Nanobody replacements against a DUF5678 domain

The target is a DUF5678 domain-containing protein from Anaerolineae: MDEIPDSPPSTDLSPYLNRWIAIVRGRVVGVGLTAEQAERAAKRVRPKEKASVAFVDGAGKVVEKGQ

The starting nanobody, numbered sequentially along its chain, is: QVQLQESGGGLVQAGGSLRLSCAGSGRTFLINQMAWFRQAPGKEREFVSSIRLDDGKTVYRDSVKGRFTIARDNAANAVYLQMNSLKPEDTAVYYCAARLFLTGKIYWGQGTQVTVSS

Modelled complex:
């Protein structure tokens, strides 16, 4: 009833535990040991886009840094 | 947590047009897909259109193809539904939905009424 057709696959965060991730349009495009490192990694891939950064804890939970 | 707010509904004559907007707030950076659903009185809520935010791929219910267009404004964290050539059978409450990329959880707006008179 409440499923959206053609949904993208859920993202597996197991490669990112205890790391910062940078997200553009719902996709992880950067990763690093610090928020700055994740942002720089994202900038190399998507130089014209602004990424949001968040930390992935050891349980795979996204802990928002805020902006 | 994501909150969604629709706007742009109203009363329009058959053959007319409306543009619906949906604005997101909260943890919107987690959204990977947005969609429109609608519900007419006494009927189940039905899918209208969706857009994948990563690649922009769109899907439409067959009965609205060629008449409705879904689009995202990346700068505004908003999604739109342009509805042209409206018919009385399009009368419904239209709901915005957003899907989060980790859990697949779907958040819903409050709905906006669209009424198409013959």
């Amino acid at each position: 009833m409440d499923e959206i057709p053609d949904s993208p696959p859920s993202t597996d965060l197991s490669p990112y535990l205890n790391r910062w991730i940078a997200i553009v349009r719902g996709r992880v495009v950067g990763v690093g040991l610090t928020a700055e490192q994740a942002e720089r990694a994202a900038k190399r891939v998507r130089p014209k886009e602004k990424a949001s950064v968040a930390f992935v804890d050891g349980a795979g939970k996204v802990v928002e840094k805020g902006q | 947590q994501v909150q969604l707010q629709e706007s742009g509904g109203g009363l329009v004559q058959a053959g007319g047009s409306l543009r619906l907007s949906c604005a997101g707030s909260g943890r919107t950076f987690l959204i990977n897909q947005m969609a429109w659903f609608r519900q007419a009185p006494g009927k189940e809520r039905e899918f209208v259109s969706s857009i994948r935010l990563d690649d922009g791929k769109t899907v439409y219910r067959d009965s609205v193809k060629g008449r409705f267009t879904i689009a995202r404004d990346n700068a505004a964290n908003a999604v739109y539904l342009q509805m042209n050539s409206l018919k009385p059978e399009d009368t419904a409450v239209y709901y915005c939905a957003a899907r989060l990329f980790l859990t697949g959880k779907i958040y819903w707006g409050q709905g906006t009424q669209v009424t198409v008179s013959s």

All structures and binding effects here are computed predictions, not experimental measurements.

The first design makes D55→N in CDR2 and L102→F in CDR3, and it outperforms the start in silico. Neither side chain at 55 keeps a lasting hold on the target. L102 touches target L13, while the larger phenylalanine also reaches target V62. Covering more nonpolar surface is the likely benefit, though the replacements are not separated. Both enter the working design.

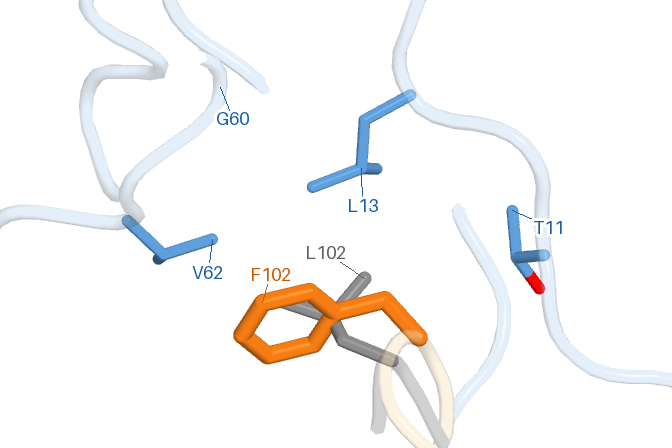
L102→F beside target T11, L13 and V62, with the old side chain gray, the new one orange and target residues blue. Throughout, dashed lines are the polar contacts of just the one model drawn; only those that persist from model to model count as bonds in the text.

With F29→W and N32→R in CDR1, predicted binding is weaker. Tryptophan keeps phenylalanine's contacts with target I23 and S52 but trades A54 for E64. N32 only grazes target P8 and G26, whereas arginine hydrogen-bonds to target T11 and the backbone of P9 and G26. Binder Q33 and R99 lose contacts with target P8, so the new bonds may come at their neighbors' expense. Neither replacement is kept.

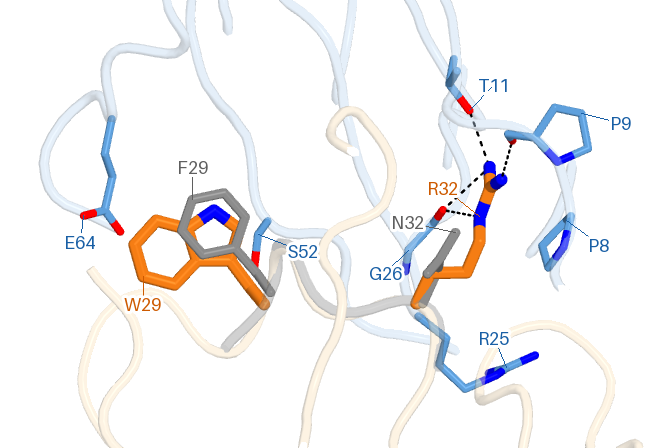
F29→W and N32→R near target P8, P9, T11, G26, S52 and E64.

Together, S50→N and K57→R in CDR2 and F101→L in CDR3 are expected to help. Serine hardly reaches target I4 and P5, but the longer asparagine rests against I4 and hydrogen-bonds to the P5 backbone. R57 gives up lysine's salt bridge to target D6, while binder R52 forms one. L101 keeps target T11, I23 and G26 and releases L13 and V28. A better grip on the target's N-terminal segment could explain the gain, and all three carry forward.

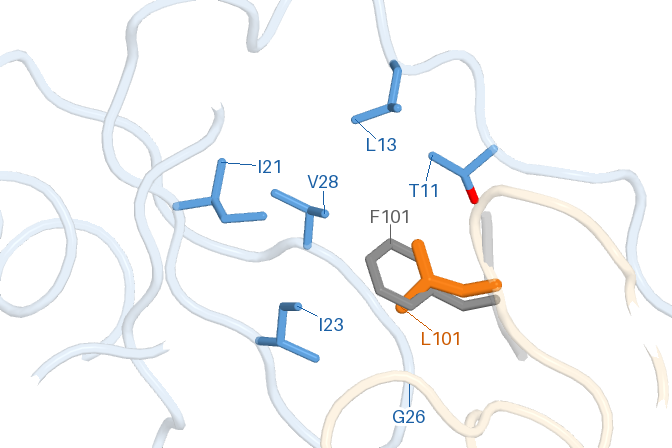
F101→L among target T11, L13, I23, G26 and V28.

A design with R52→W in CDR2 and R99→W in CDR3 underperforms the working design in silico by a wide margin. R52 had a salt bridge to target D6 and contact with P8; W52 touches only P9. R99 had hydrogen bonds to target S10 and the P8 backbone; W99 finds no lasting partner. This polar stretch seems to suit flexible, charged hydrogen-bond donors better than bulky rings, so the arginines stay.

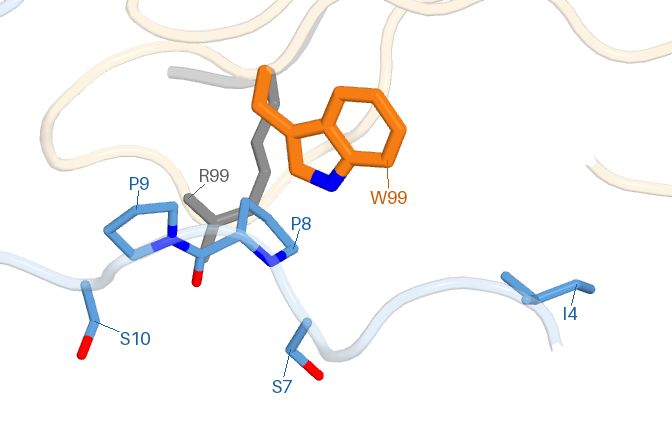
R99→W alongside target I4, S7, P8, P9 and S10.

Pairing N32→E with L101→S is expected to hurt. Position 32 shifts from target G26 to P8, bringing a negative charge with no salt bridge. Serine adds hydrogen bonds to target T11 and the G26 backbone but loses leucine's packing against T11 and I23. Bonds that water could also supply may be poor payment for lost nonpolar contact. The pair is dropped.

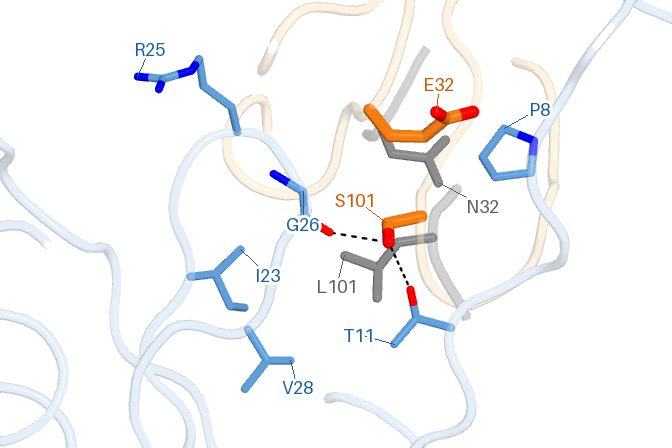
L101→S and N32→E near target P8, T11, I23 and G26.

R27→K in CDR1 and G104→D in CDR3 give stronger predicted binding. Lysine preserves arginine's hydrogen bond to the backbone of target V62, without the packing, and aspartate skims target S10 just as glycine does. Elsewhere, binder R52 and R99 gain hydrogen bonds to target D6 and S7, while other bonds disappear. The contacts offer no clear explanation, but both replacements join the working design.

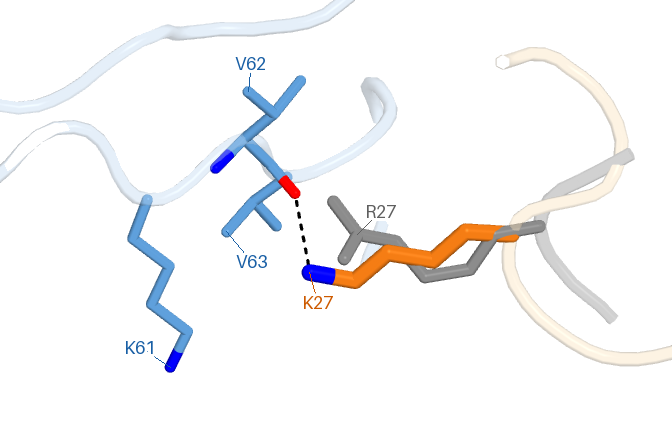
R27→K next to target K61, V62 and V63.

When L30→A in CDR1 is combined with D54→G in CDR2, predicted binding is much weaker. Alanine loses leucine's contact with target V62. Glycine retains backbone bonding to target R25 but lacks aspartate's packing and salt bridge with target R27. Removing either the nonpolar contact or the charge partner could be costly, and L30 and D54 remain.

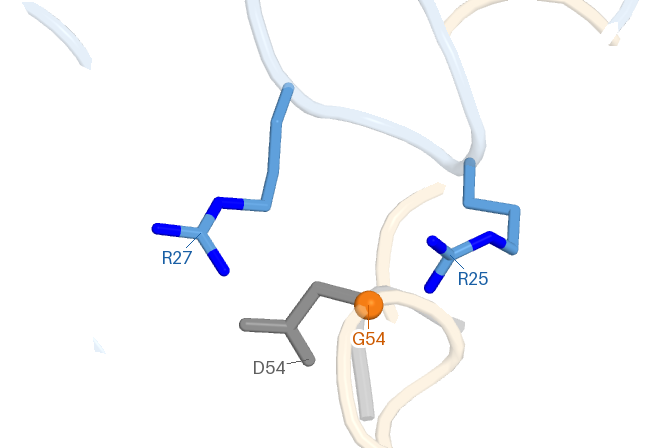
D54→G beside target R25 and R27.

The combination of Q33→T in CDR1, L53→I in CDR2 and K105→E in CDR3 performs about the same in silico. Threonine loses glutamine's hydrogen bonds to target P5 and S7 and only brushes that segment. Isoleucine lies against target R25 as leucine does, and position 105 stays clear of the target with either charge. New bonds from binder L101 and D104 to target T11 and S10 may offset the loss. The working design is unchanged.

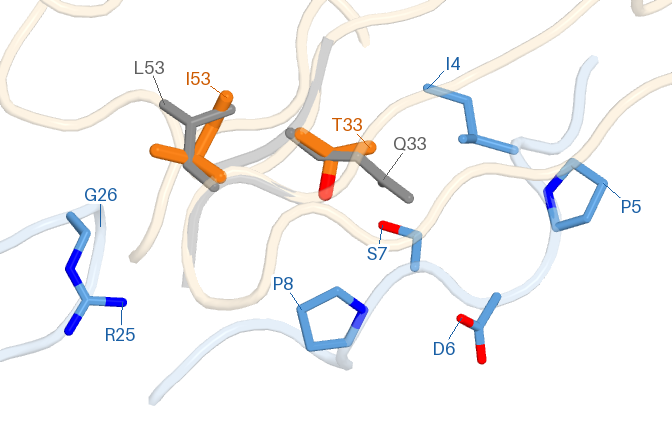
Q33→T and L53→I near target I4, P5, S7, P8 and R25.

With L101→I and F102→Y, the design underperforms in silico. Isoleucine gains backbone bonding to target T11 but loses leucine's packing against T11 and I23. In the working design, F102 nestles among target T11, L13, Y16, I21, V28 and V62; tyrosine retains only L13. An added hydroxyl and a branch nearer the backbone may fit this mostly nonpolar patch poorly, so neither is adopted.

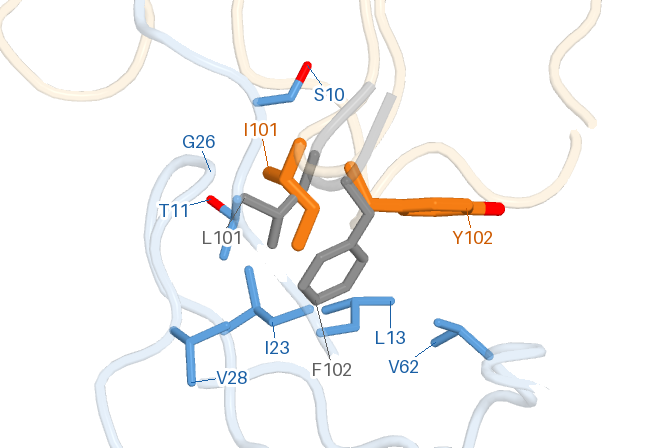
F102→Y and L101→I with target T11, L13, I23, G26, V28 and V62.

K27→R together with R57→D is expected to hurt considerably. Either side chain at binder position 27 bonds to the backbone of target V62. R57 sits at the fringe of target D6, and aspartate there brings two negative charges close. Since arginine at 27 served in earlier working designs, this repulsion is the likelier cause. Both are set aside.

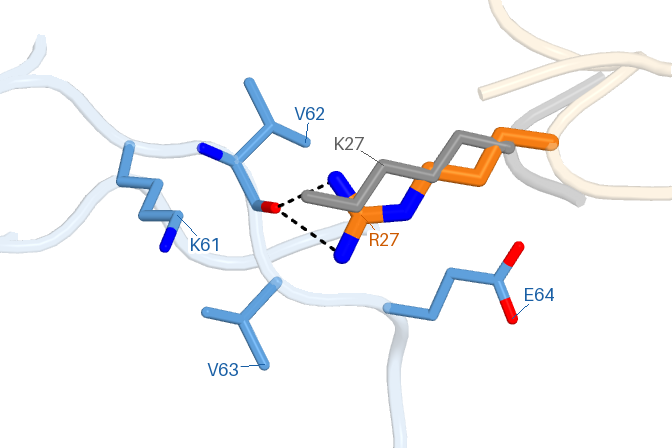
K27→R along target K61, V62, V63 and E64.

For L30→Y, F102→E and, in CDR3, I106→Q, predicted binding is far weaker. The original residues contact target V62, the nonpolar patch around L13, and I4, respectively. The model cannot place this design reliably, so its contacts cannot be read. All three replacements put more polar groups at hydrophobic sites, a plausible cause, and none is kept.

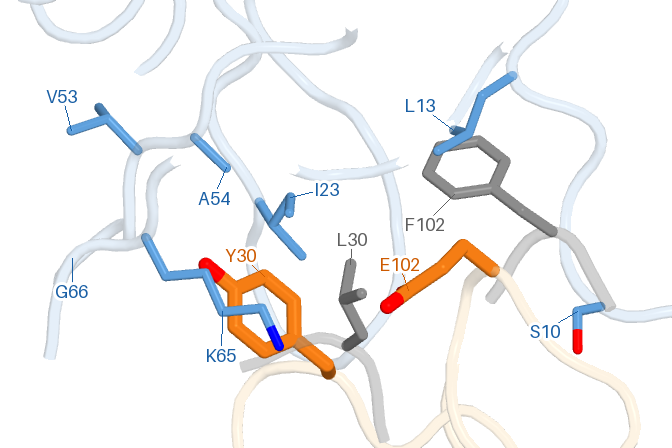
F102→E and L30→Y in a tentative placement, with target S10, L13, I23 and A54.

F29→Y with N32→F leaves predicted binding essentially unchanged. Tyrosine loses phenylalanine's contacts with target I23, A54 and V62, keeps S52 and E64, and hydrogen-bonds to the E64 backbone. F32 adds target P8 to asparagine's contact with G26. Gains and losses may cancel, and the working design stands.

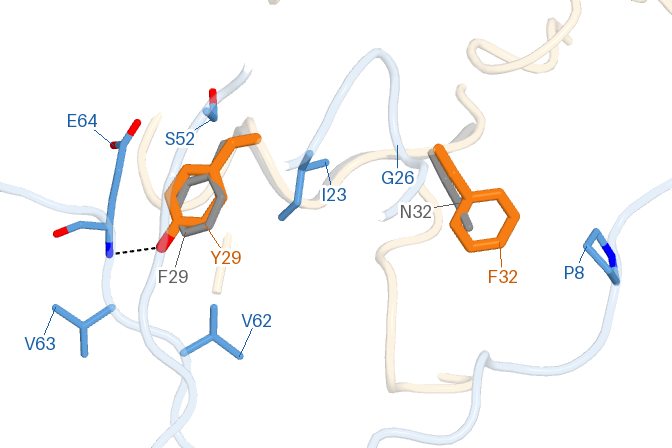
F29→Y and N32→F near target P8, I23, G26, S52, V62 and E64.

A design carrying L53→Y, R57→K and F102→L strongly underperforms in silico. Tyrosine loosens leucine's contact with target R25, and lysine loses arginine's faint contact with target D6. L102 still meets target T11, L13 and Y16 but no longer I21, V28 or V62. Underfilling that patch probably contributes, although it is not tested alone. These replacements are discarded.

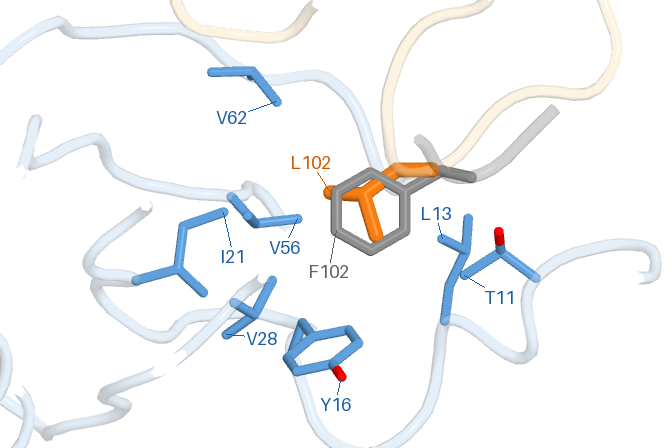
F102→L among target T11, L13, Y16, I21, V28 and V62.

Introducing F29→K and D104→E makes predicted binding much weaker. F29 had covered target I23, S52, A54, V62 and E64, while D104 lay at the edge of target S10. No dependable model of the new complex emerges. Exchanging a well-packed ring for a charged chain seems more disruptive than lengthening a peripheral acid, but that is an inference. F29 and D104 stay.

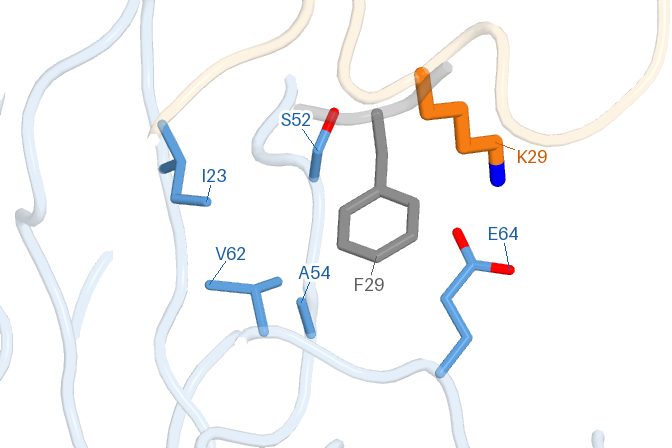
F29→K in a tentative placement, with target I23, S52, A54, V62 and E64.

N32→R, N50→I and R52→A are together expected to hurt. R32 keeps target G26 and adds a hydrogen bond to the P8 backbone. Isoleucine still touches target I4, but its side chain cannot make asparagine's bond to the P5 backbone. Alanine removes arginine's hold on target D6 and P8, along with its close approach to the like-charged target R27. Binder Q33 and A35 also lose target I4, suggesting a looser grip on the N-terminal segment. Nothing carries forward.

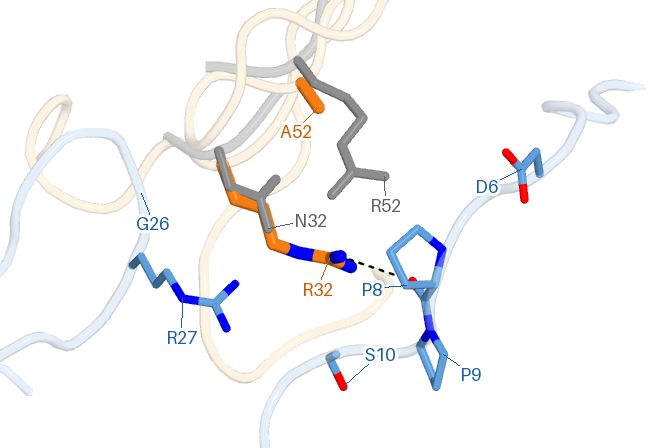
N32→R and R52→A near target D6, P8, G26 and R27.

Making N50→S and F102→L, both returns to starting residues, gives far weaker predicted binding. Serine scarcely reaches target I4 and P5 and loses the backbone hydrogen bond, while leucine keeps only target L13 from phenylalanine's patch. This supports the value of N50 and F102 as a pair without showing the share of each, and both remain.

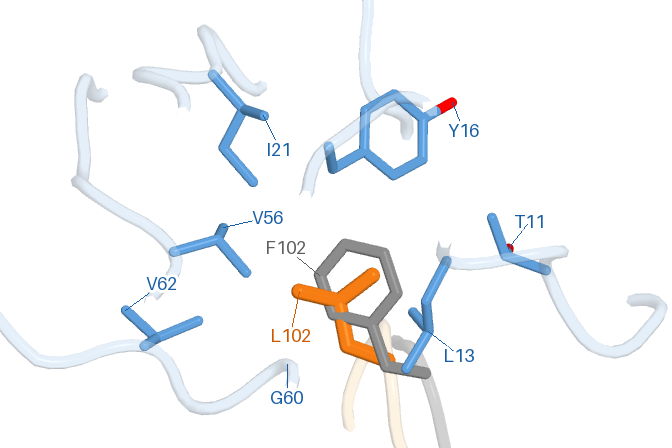
F102→L beside target T11, L13, Y16, I21 and V62.

The best design overall carries R27→K, S50→N, D55→N, K57→R, F101→L, L102→F and G104→D. It far outperforms the start in silico, and its interface is predicted with confidence.

Its sequence is: QVQLQESGGGLVQAGGSLRLSCAGSGKTFLINQMAWFRQAPGKEREFVSNIRLDNGRTVYRDSVKGRFTIARDNAANAVYLQMNSLKPEDTAVYYCAARLLFTDKIYWGQGTQVTVSS

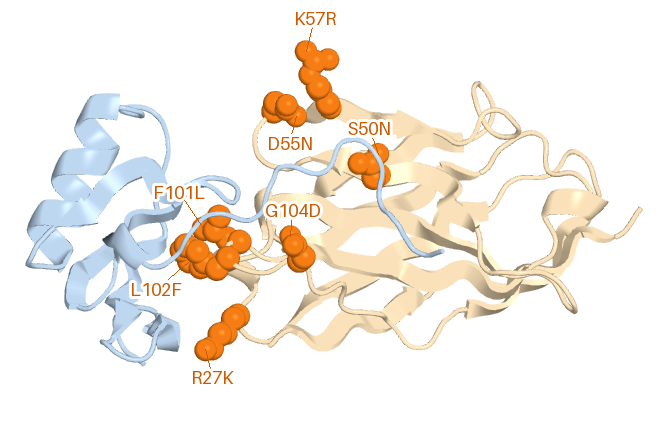
The whole final complex, with the target pale blue, the binder pale orange and side chains that differ from the start as orange spheres.

The predictions favor a binder that covers the target's nonpolar strand surface. Phenylalanine at binder position 102 spans target L13, Y16, I21, V28 and V62. Binder F29 and L101 meet target I23, and L30 meets target V62. Tyrosine at 29 is tolerated alongside F32.

They also favor holding the target's N-terminal segment with a mix of chemistries. Binder A35, F37, F47 and I106 offer nonpolar surface to target I4 and P5. Binder N50 and R99 supply hydrogen bonds, as does Q33, which seems more replaceable. Opposite charges pair binder R45 with target D2, binder R52 with target D6, and binder D54 with target R27.

The choices to avoid, judged from combined replacements, are charged or more polar residues at 102, leucine there, lysine at 29, serine or isoleucine at 101, an acid at 57 near target D6, charges at 32, tryptophan in place of R52 and R99, and side chains too short to reach their partners at 30, 50, 52 and 54. In these predictions, extra hydrogen bonds do not reliably make up for lost nonpolar packing.